A binder for this site on the flagellar protein FliT, from an unclassified Pseudoalteromonas, faces a mixed chemical problem. The target's helices expose aliphatic and aromatic side chains interspersed with charged ones, so the binder must cover a greasy surface without stranding the polar groups beside it. All structures and binding outcomes described here are computed predictions rather than measurements.

Target sequence: MSAKLLSQLSHNLLKVKECAAYEDFDSAQSAIISVDNTIREVFSKPAELSEEDKVFLVNFLQQFDQVMLEINIKKADTAKELGVHMRTQKKINIYKSIK

Starting binder, a 124-residue nanobody: QVQLVESGGGLVQAGGSLRLSCAASRRLSDFISIAWFRQAPGKEREFVAKIYIALDITTYGDSVKGRFTISRDKGKNTVYLQMDSLKPEDTAVYYCAAGRNLFAGGIAEYWDYWGQGTQVTVSS

In silico complex, binder last:
């Protein structure tokens, strides 16, 4: 697996934490979306993952889930923009499943 | 047209065990993850456990870590929640949810599909 993708995950998780701490939820949202896109790419090639990569991903996903829980995303612009991204990814997944 | 059906709920004494099942009408690989949530009367839905389908990676809420195990069978459209060392505070309706994105996490409103729920009651 490309070390670049795993490095991007670490960078964006730190960005989410940092932006949330400064209440910059627009930037936090962008970093969250980047994590989602990167994870989709990682999961599309599971055979390319080493055991060390899998250990990294387990720890990363546990941390990411905790960070998302700690971010008090209620509604307003942040929740709406995440909803838009979710609908966009849903359309992409439907397209892939047609193939 | 996605259907999720929970089963396995019931009444159990504290310290006991139950195994919940979530049967999906579609291949589990059509989703990024499957999760269990629960809702006690008068409370918000609480995240319990999640499994990422591509790699069988699991995550848990703090209140159930070490006691509950989420799993699935390869080749079946069923996800399980093994609940051990049950406590009265585990009493709730348990819901299965399926998602096609990563950041749904513990935020119930971001999950795409939900079952109707199964009641678990833990008596003291």
């Amino acid at each position: 697996m490309s070390a670049k993708l795993l490095s991007q995950l670490s960078h964006n998780l730190l960005k989410v934490k940092e932006c949330a701490a400064y209440e910059d939820f627009d930037s936090a949202q962008s970093a969250i979306i980047s994590v989602d896109n990167t994870i989709r790419e990682v999961f599309s090639k599971p055979a390319e993952l080493s055991e060390e990569d899998k250990v990294f991903l387990v720890n990363f996903l546990q941390q990411f889930d905790q960070v998302m829980l700690e971010i008090n995303i209620k509604k307003a612009d942040t929740a709406k923009e995440l909803g838009v991204h979710m609908r966009t990814q849903k359309k992409i997944n439907i397209y892939k499943s047609i193939k | 047209q996605v259907q999720l059906v929970e089963s396995g709920g019931g009444l159990v004494q504290a310290g006991g065990s139950l195994r919940l099942s979530c049967a999906a009408s579609r291949r589990l690989s059509d989703f990024i993850s499957i999760a269990w949530f629960r809702q006690a009367p008068g409370k918000e839905r609480e995240f319990v456990a999640k499994i990422y389908i591509a790699l069988d990676i699991t995550t848990y809420g703090d209140s159930v870590k070490g006691r509950f195990t989420i799993s699935r069978d390869k080749g079946k459209n069923t996800v399980y929640l093994q609940m051990d060392s049950l406590k009265p505070e585990d009493t709730a309706v348990y819901y299965c949810a399926a998602g096609r994105n990563l950041f749904a996490g513990g935020i119930a409103e971001y999950w795409d599909y939900w079952g109707q729920g199964t009641q678990v009651t833990v008596s003291s």

Numbering is sequential along each chain and follows no antibody scheme. The starting design, which is the first reference, uses two binding loops. In CDR2, Lys50 forms a salt bridge with target Asp65, and Tyr52 hydrogen-bonds to the same aspartate. Binder Tyr52, Ala54, Leu55 and Ile57 together cover target Phe43, Pro46, Leu49, Val58 and Leu61, while Thr59 meets target Gln62. In CDR3, Leu102, Phe103 and Ile107 supply further nonpolar contact, and Arg100 and Leu102 make backbone hydrogen bonds to target Arg40 and Asp36, respectively.

Round 1 changes leucine 102 to isoleucine in CDR3. Computationally, this binder compares favorably with the reference and replaces it. Ile102 keeps the backbone hydrogen bond and the contacts with target Val35, Asp36, Ile39 and Phe64, and it also reaches target Leu61. The two side chains are isomers, so the gain probably reflects a better fit of shape to this largely nonpolar patch.

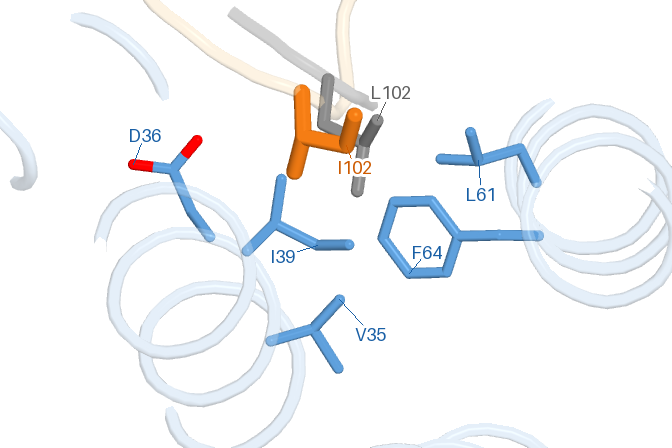
Leucine 102 (gray) to isoleucine (orange), with target Val35, Asp36, Ile39, Leu61 and Phe64 in blue. Dashes in these pictures mark polar contacts in a single prediction; some don't hold up in repeat predictions, and the text doesn't count them.

Round 2 combines lysine 50 to arginine with phenylalanine 103 to valine. Per the model, the pair probably impairs recognition of the target, and it is dropped. Arg50 preserves the salt bridge to target Asp65. Val103 retains target Ile32, Asp36, Phe64 and Tyr95 but loses Met68 and Ile98, and binder Ile102 parts from target Leu61. Reduced nonpolar contact may contribute, although neither mutation is tested alone.

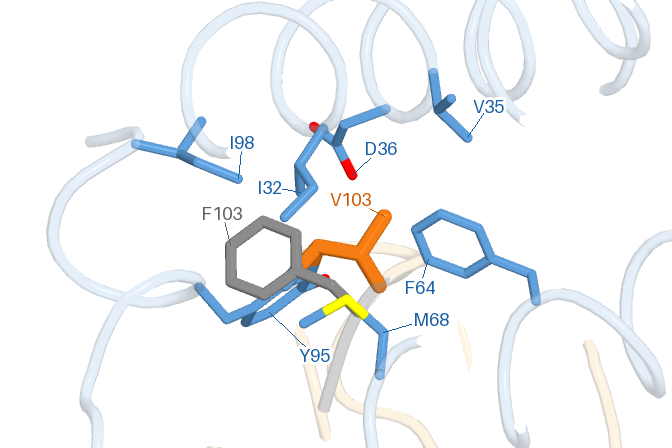
Phenylalanine 103 to valine, among target residues including Ile32, Asp36, Phe64, Met68 and Tyr95.

Round 3 changes glutamate 109 to aspartate in CDR3. The predicted interaction is undisturbed, and the reference stays. Glu109 only grazes target Lys91 and Ile92, and the shorter aspartate has no lasting partner, so little seems to be at stake. Binder Ile57 also loses touch with target Leu57 at no evident cost.

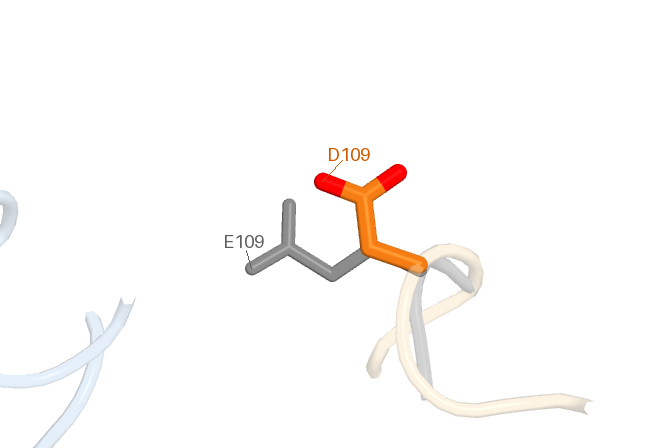
Glutamate 109 to aspartate, with the old binder laid onto the new pose and no target residue near enough to draw.

Round 4 changes tyrosine 110 to phenylalanine in CDR3. Computationally, the variant binds comparably to the reference, which is retained. Tyr110 rests against target Ile92 and Tyr95, whereas the ring without its hydroxyl merely brushes target Met68. The tyrosine's contacts therefore appear dispensable.

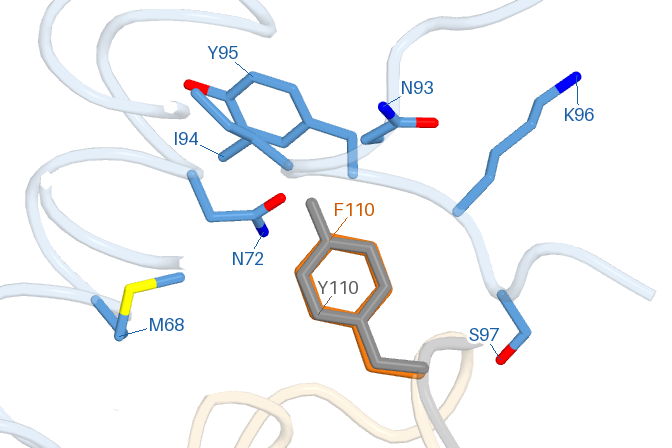
Tyrosine 110 to phenylalanine, with target Met68, Asn72 and Asn93 through Ser97.

Round 5 changes tyrosine 110 to lysine. Per the model, this probably leaves recognition intact, and the reference is unchanged. Lysine trades the ring's contacts for glancing ones with target Asn72, Ser97 and Ile98. Meanwhile, binder Ile32 gains target Arg40, and binder Ile102 loses target Val35. Tolerance of both a ring and a flexible cation suggests that position 110 is loosely confined.

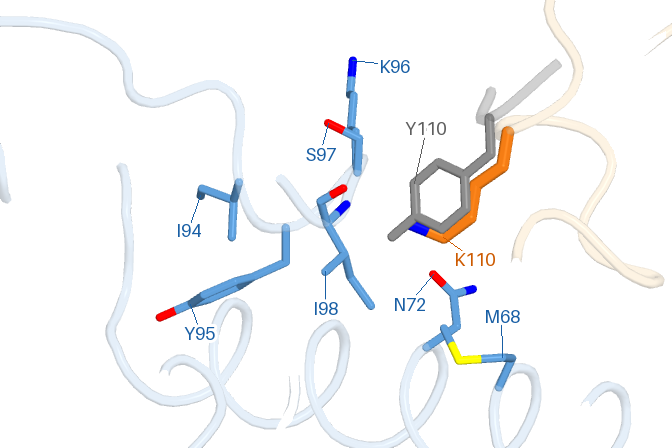
Tyrosine 110 to lysine, with target Met68, Asn72 and Ile94 through Ile98.

Round 6 changes isoleucine 102 to histidine. The predicted interaction is severely undermined, and the mutation is discarded. His102 gives up the isoleucine's nonpolar contacts and backbone hydrogen bond, and only skims target Asp36 and Arg40. The binder shifts, separating its Ile57 from target Leu57 and its Phe103 from target Met68. A flat, polar imidazole apparently suits this hydrocarbon-lined patch poorly.

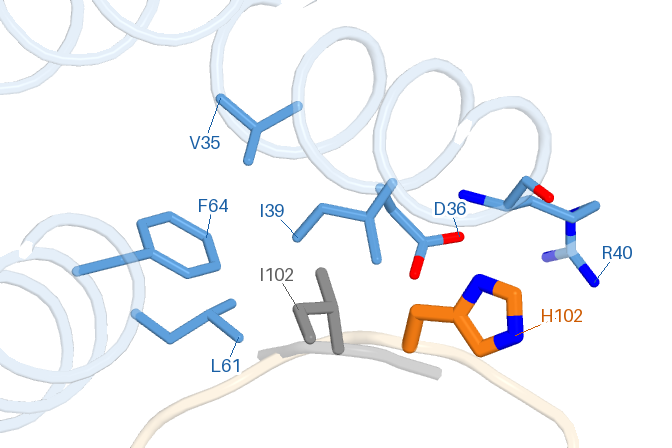
Isoleucine 102 to histidine, with target Val35, Asp36, Ile39, Arg40, Leu61 and Phe64.

Round 7 changes glycine 106 to asparagine in CDR3. Computationally, this binder compares favorably with the reference and takes its place, carrying Ile102 with it. Glycine has no stable partner, but Asn106 lies against target Asp65. The binder repositions: its Ile32 gains target Arg40, while its Ile57, Ile102 and Phe103 lose target Leu57, Val35 and Met68, respectively. A small amide is a plausible neighbor for a carboxylate, though the benefit could also come from restraining the loop.

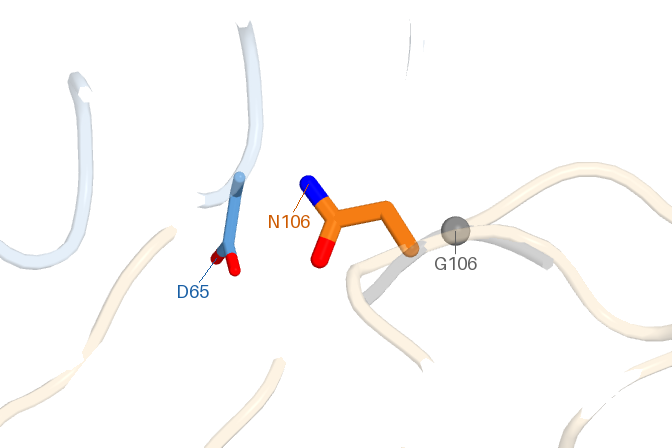
Glycine 106 to asparagine, beside target Asp65.

Round 8 changes the binder's isoleucine 32 to tyrosine in CDR1. Per the model, this probably impairs recognition, so isoleucine stays. Tyrosine keeps target Phe43 but exchanges Arg40 for Ile39. Binder Phe103 picks up target Ile33, and binder Ile102 loses target Leu61. The bulkier ring may disturb the fit of its neighbors.

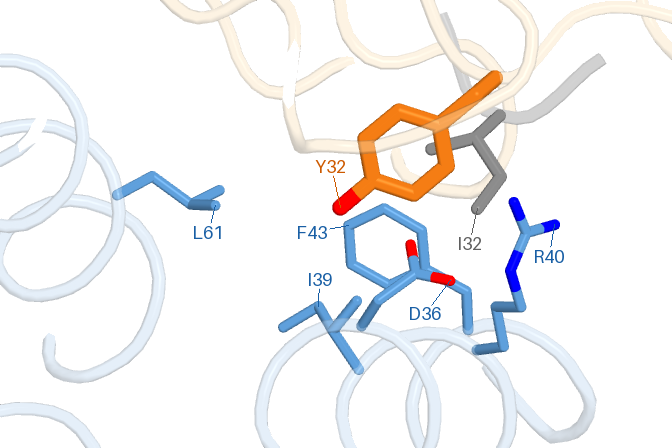
Binder isoleucine 32 to tyrosine, with target Asp36, Ile39, Arg40, Phe43 and Leu61.

Round 9 changes arginine 100 to lysine in CDR3. The modelled interaction is essentially undisturbed, and the reference stands. Both residues make the backbone hydrogen bond to target Arg40, which suggests that the guanidinium group is not needed. Binder Ile57 regains target Leu57, while binder Ile32 loses target Arg40.

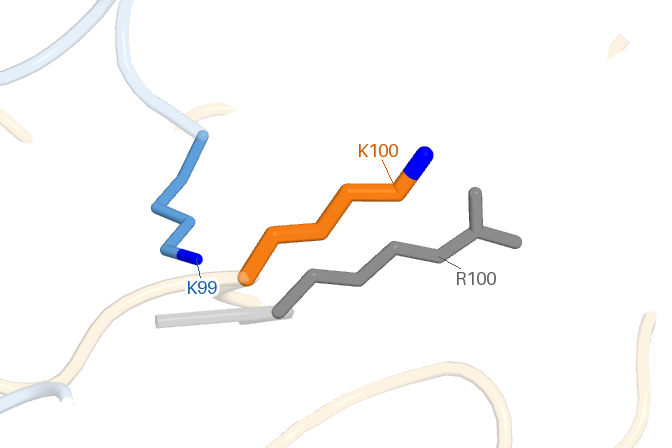
Arginine 100 to lysine, with target Lys99.

Round 10 pairs leucine 55 to isoleucine with isoleucine 102 to lysine. Computationally, the variant compares very unfavorably with the reference and is set aside. Ile55 holds target Phe43 and Pro46 but loses Leu49. Lys102 abandons the nonpolar patch and the backbone bond to target Asp36, lying against target Lys99 instead. In the shifted pose, binder Tyr52 and Arg100 lose their hydrogen bonds, and new backbone bonds from Asn101 and Phe103 to target Arg40 and Asp36 evidently do not compensate. The cost of burying a charge makes lysine the likelier cause, in line with the histidine result, but its effect is not isolated.

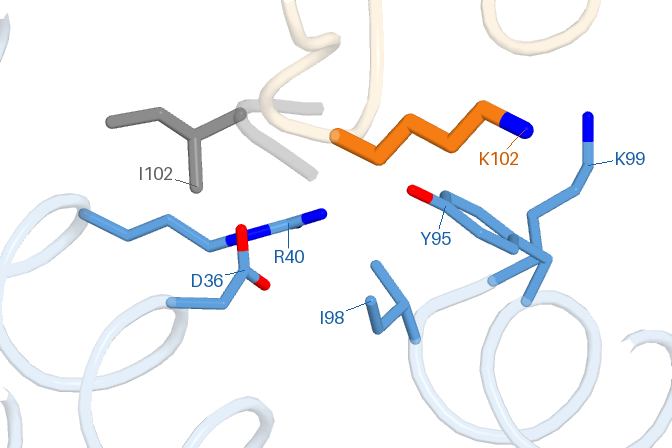
Isoleucine 102 to lysine, with the old binder laid onto the new pose near target Asp36, Arg40, Tyr95, Ile98 and Lys99.

Round 11 changes the binder's isoleucine 32 to histidine. Per the model, recognition is probably impaired, and the reference is kept. Histidine retains target Phe43 and loses Arg40, as tyrosine does. That contact also disappears harmlessly in round 9, so a preference for aliphatic shape over a polar ring is the more consistent inference.

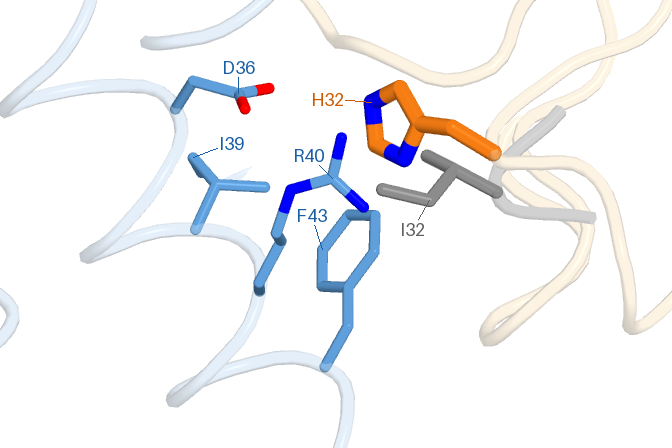
Binder isoleucine 32 to histidine, with target Asp36, Ile39, Arg40 and Phe43.

Round 12 combines lysine 50 to tyrosine with glutamate 109 to tryptophan. Due to these mutations, the predicted interaction is severely undermined, and neither is kept. In the reference, Lys50 pairs with target Asp65 and Glu109 lightly touches target Lys96. The variant cannot be placed reliably on the target, so its contacts offer no explanation. Tyrosine cannot supply the salt bridge, but the bulky tryptophan may also be responsible.

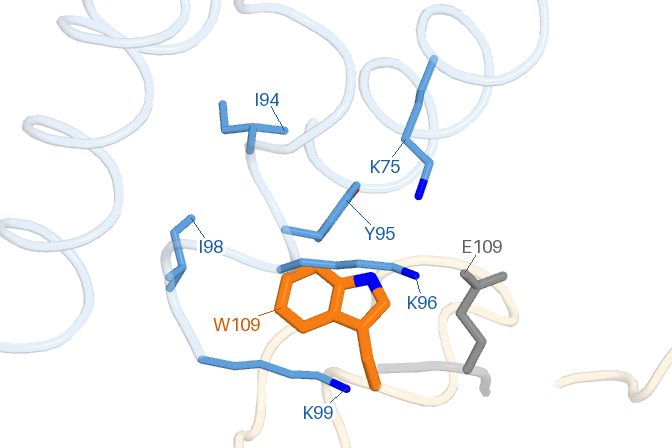
Glutamate 109 to tryptophan, with the variant laid onto the earlier pose near target residues including Lys75, Tyr95, Lys96 and Lys99.

Round 13 changes isoleucine 107 to tyrosine in CDR3. Computationally, this binder compares unfavorably with the reference and is not carried forward. Ile107 sits against target Leu69 and Asn72, whereas tyrosine keeps only Asn72, and binder Ile32 again loses target Arg40. Loss of the aliphatic pairing with Leu69 plausibly explains the decline.

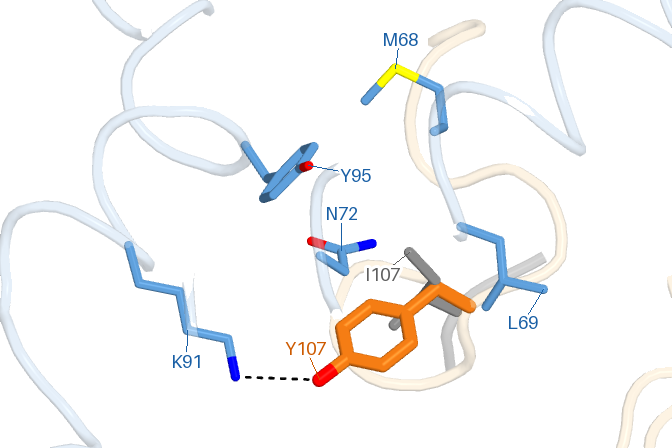
Isoleucine 107 to tyrosine, with target Met68, Leu69, Asn72, Lys91 and Tyr95.

Round 14 combines phenylalanine 103 to isoleucine with tyrosine 110 to arginine. Per the model, the pair probably enhances recognition, and the variant becomes the reference. Ile103 meets target Ile32 and Asp36, just as Phe103 does at this stage. Tyr110 has by now settled against target Asn72 with a hydrogen bond, and Arg110 keeps only the bond. Binder Ile32 loses target Arg40, and binder Ile102 loses target Leu61. These contacts do not explain the gain, and neither mutation can take the credit alone.

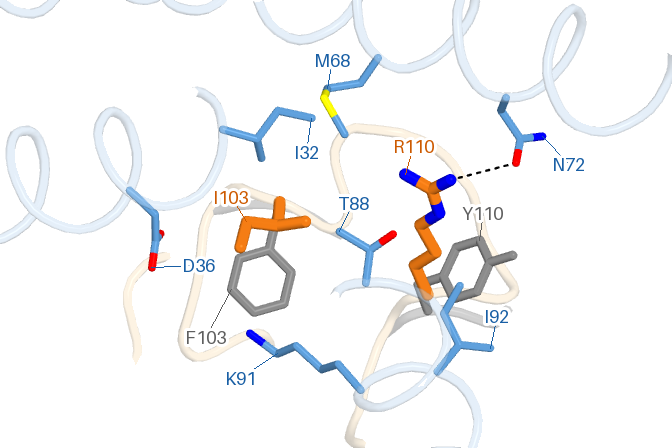
Phenylalanine 103 to isoleucine and tyrosine 110 to arginine, among target residues including Ile32, Asp36, Met68 and Asn72.

Round 15 pairs glycine 99 to alanine with tryptophan 111 to tyrosine, both in CDR3. The predicted interaction is undisturbed, and the reference stays. Neither position engages the target consistently before or after, which probably explains the tolerance. Binder Ile107 gains target Met68 without clear benefit.

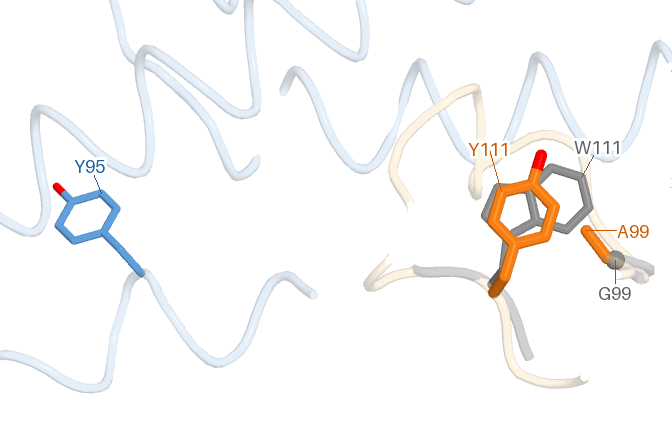
Tryptophan 111 to tyrosine and glycine 99 to alanine, with target Tyr95.

Round 16 combines tyrosine 52 to leucine with isoleucine 103 to valine. Computationally, the variant binds far less favorably than the reference and is rejected. Leu52 still touches target Phe43 and Leu61 but has no hydroxyl to offer Asp65. Val103 keeps target Ile32 and Asp36. The missing hydrogen bond is a likely cause, although valine also appears in the unfavorable pair of round 2 and may share responsibility.

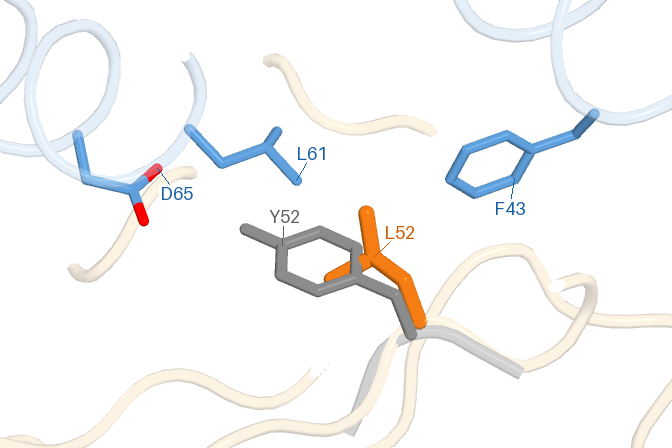
Tyrosine 52 to leucine, with target Phe43, Leu61 and Asp65.

The best design overall comes from round 14. It carries leucine 102 to isoleucine, phenylalanine 103 to isoleucine, glycine 106 to asparagine and tyrosine 110 to arginine. It is predicted to bind far better than the starting nanobody, and its interface is modelled with confidence.

Final sequence: QVQLVESGGGLVQAGGSLRLSCAASRRLSDFISIAWFRQAPGKEREFVAKIYIALDITTYGDSVKGRFTISRDKGKNTVYLQMDSLKPEDTAVYYCAAGRNIIAGNIAERWDYWGQGTQVTVSS

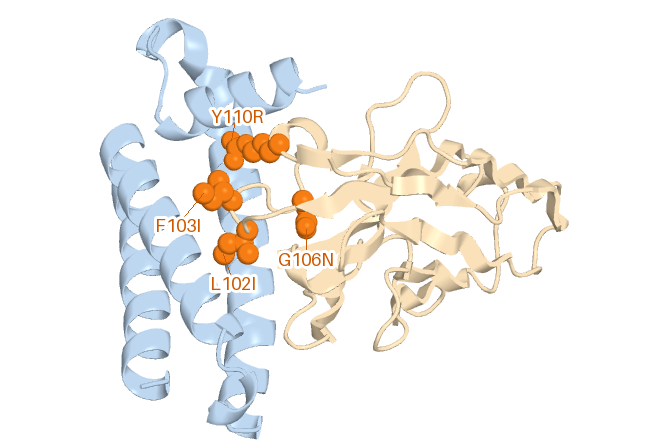
The whole final complex, with the target pale blue, the binder pale orange and the side chains that differ from the start as orange spheres.

The predictions favor a binder that covers this target's nonpolar surface largely with aliphatic side chains and surrounds target Asp65 with polar partners. Position 102 gives the clearest evidence: facing target Ile39 and Phe64, isoleucine is preferred to leucine, and histidine is strongly disfavored. Isoleucine is also preferred to the rings tried at binder position 32, beside target Phe43, and at 107, beside target Leu69. Binder Ala54, Leu55, Ile57 and Ile103 complete the cover, while backbone hydrogen bonds from positions 100 and 102 hold CDR3 to target Arg40 and Asp36.

Around target Asp65, the favored arrangement is a cation at binder position 50, a hydrogen-bonding aromatic at 52 and asparagine at 106, although the evidence for the first two comes from paired mutations. Position 110 accepts aromatic or cationic residues, and 99, 100, 109 and 111 tolerate conservative changes. The predictions argue against polar or charged side chains at 102, polar rings at 32 and 107, and, less certainly, valine at 103 or any change that deprives target Asp65 of its salt bridge or hydrogen bond.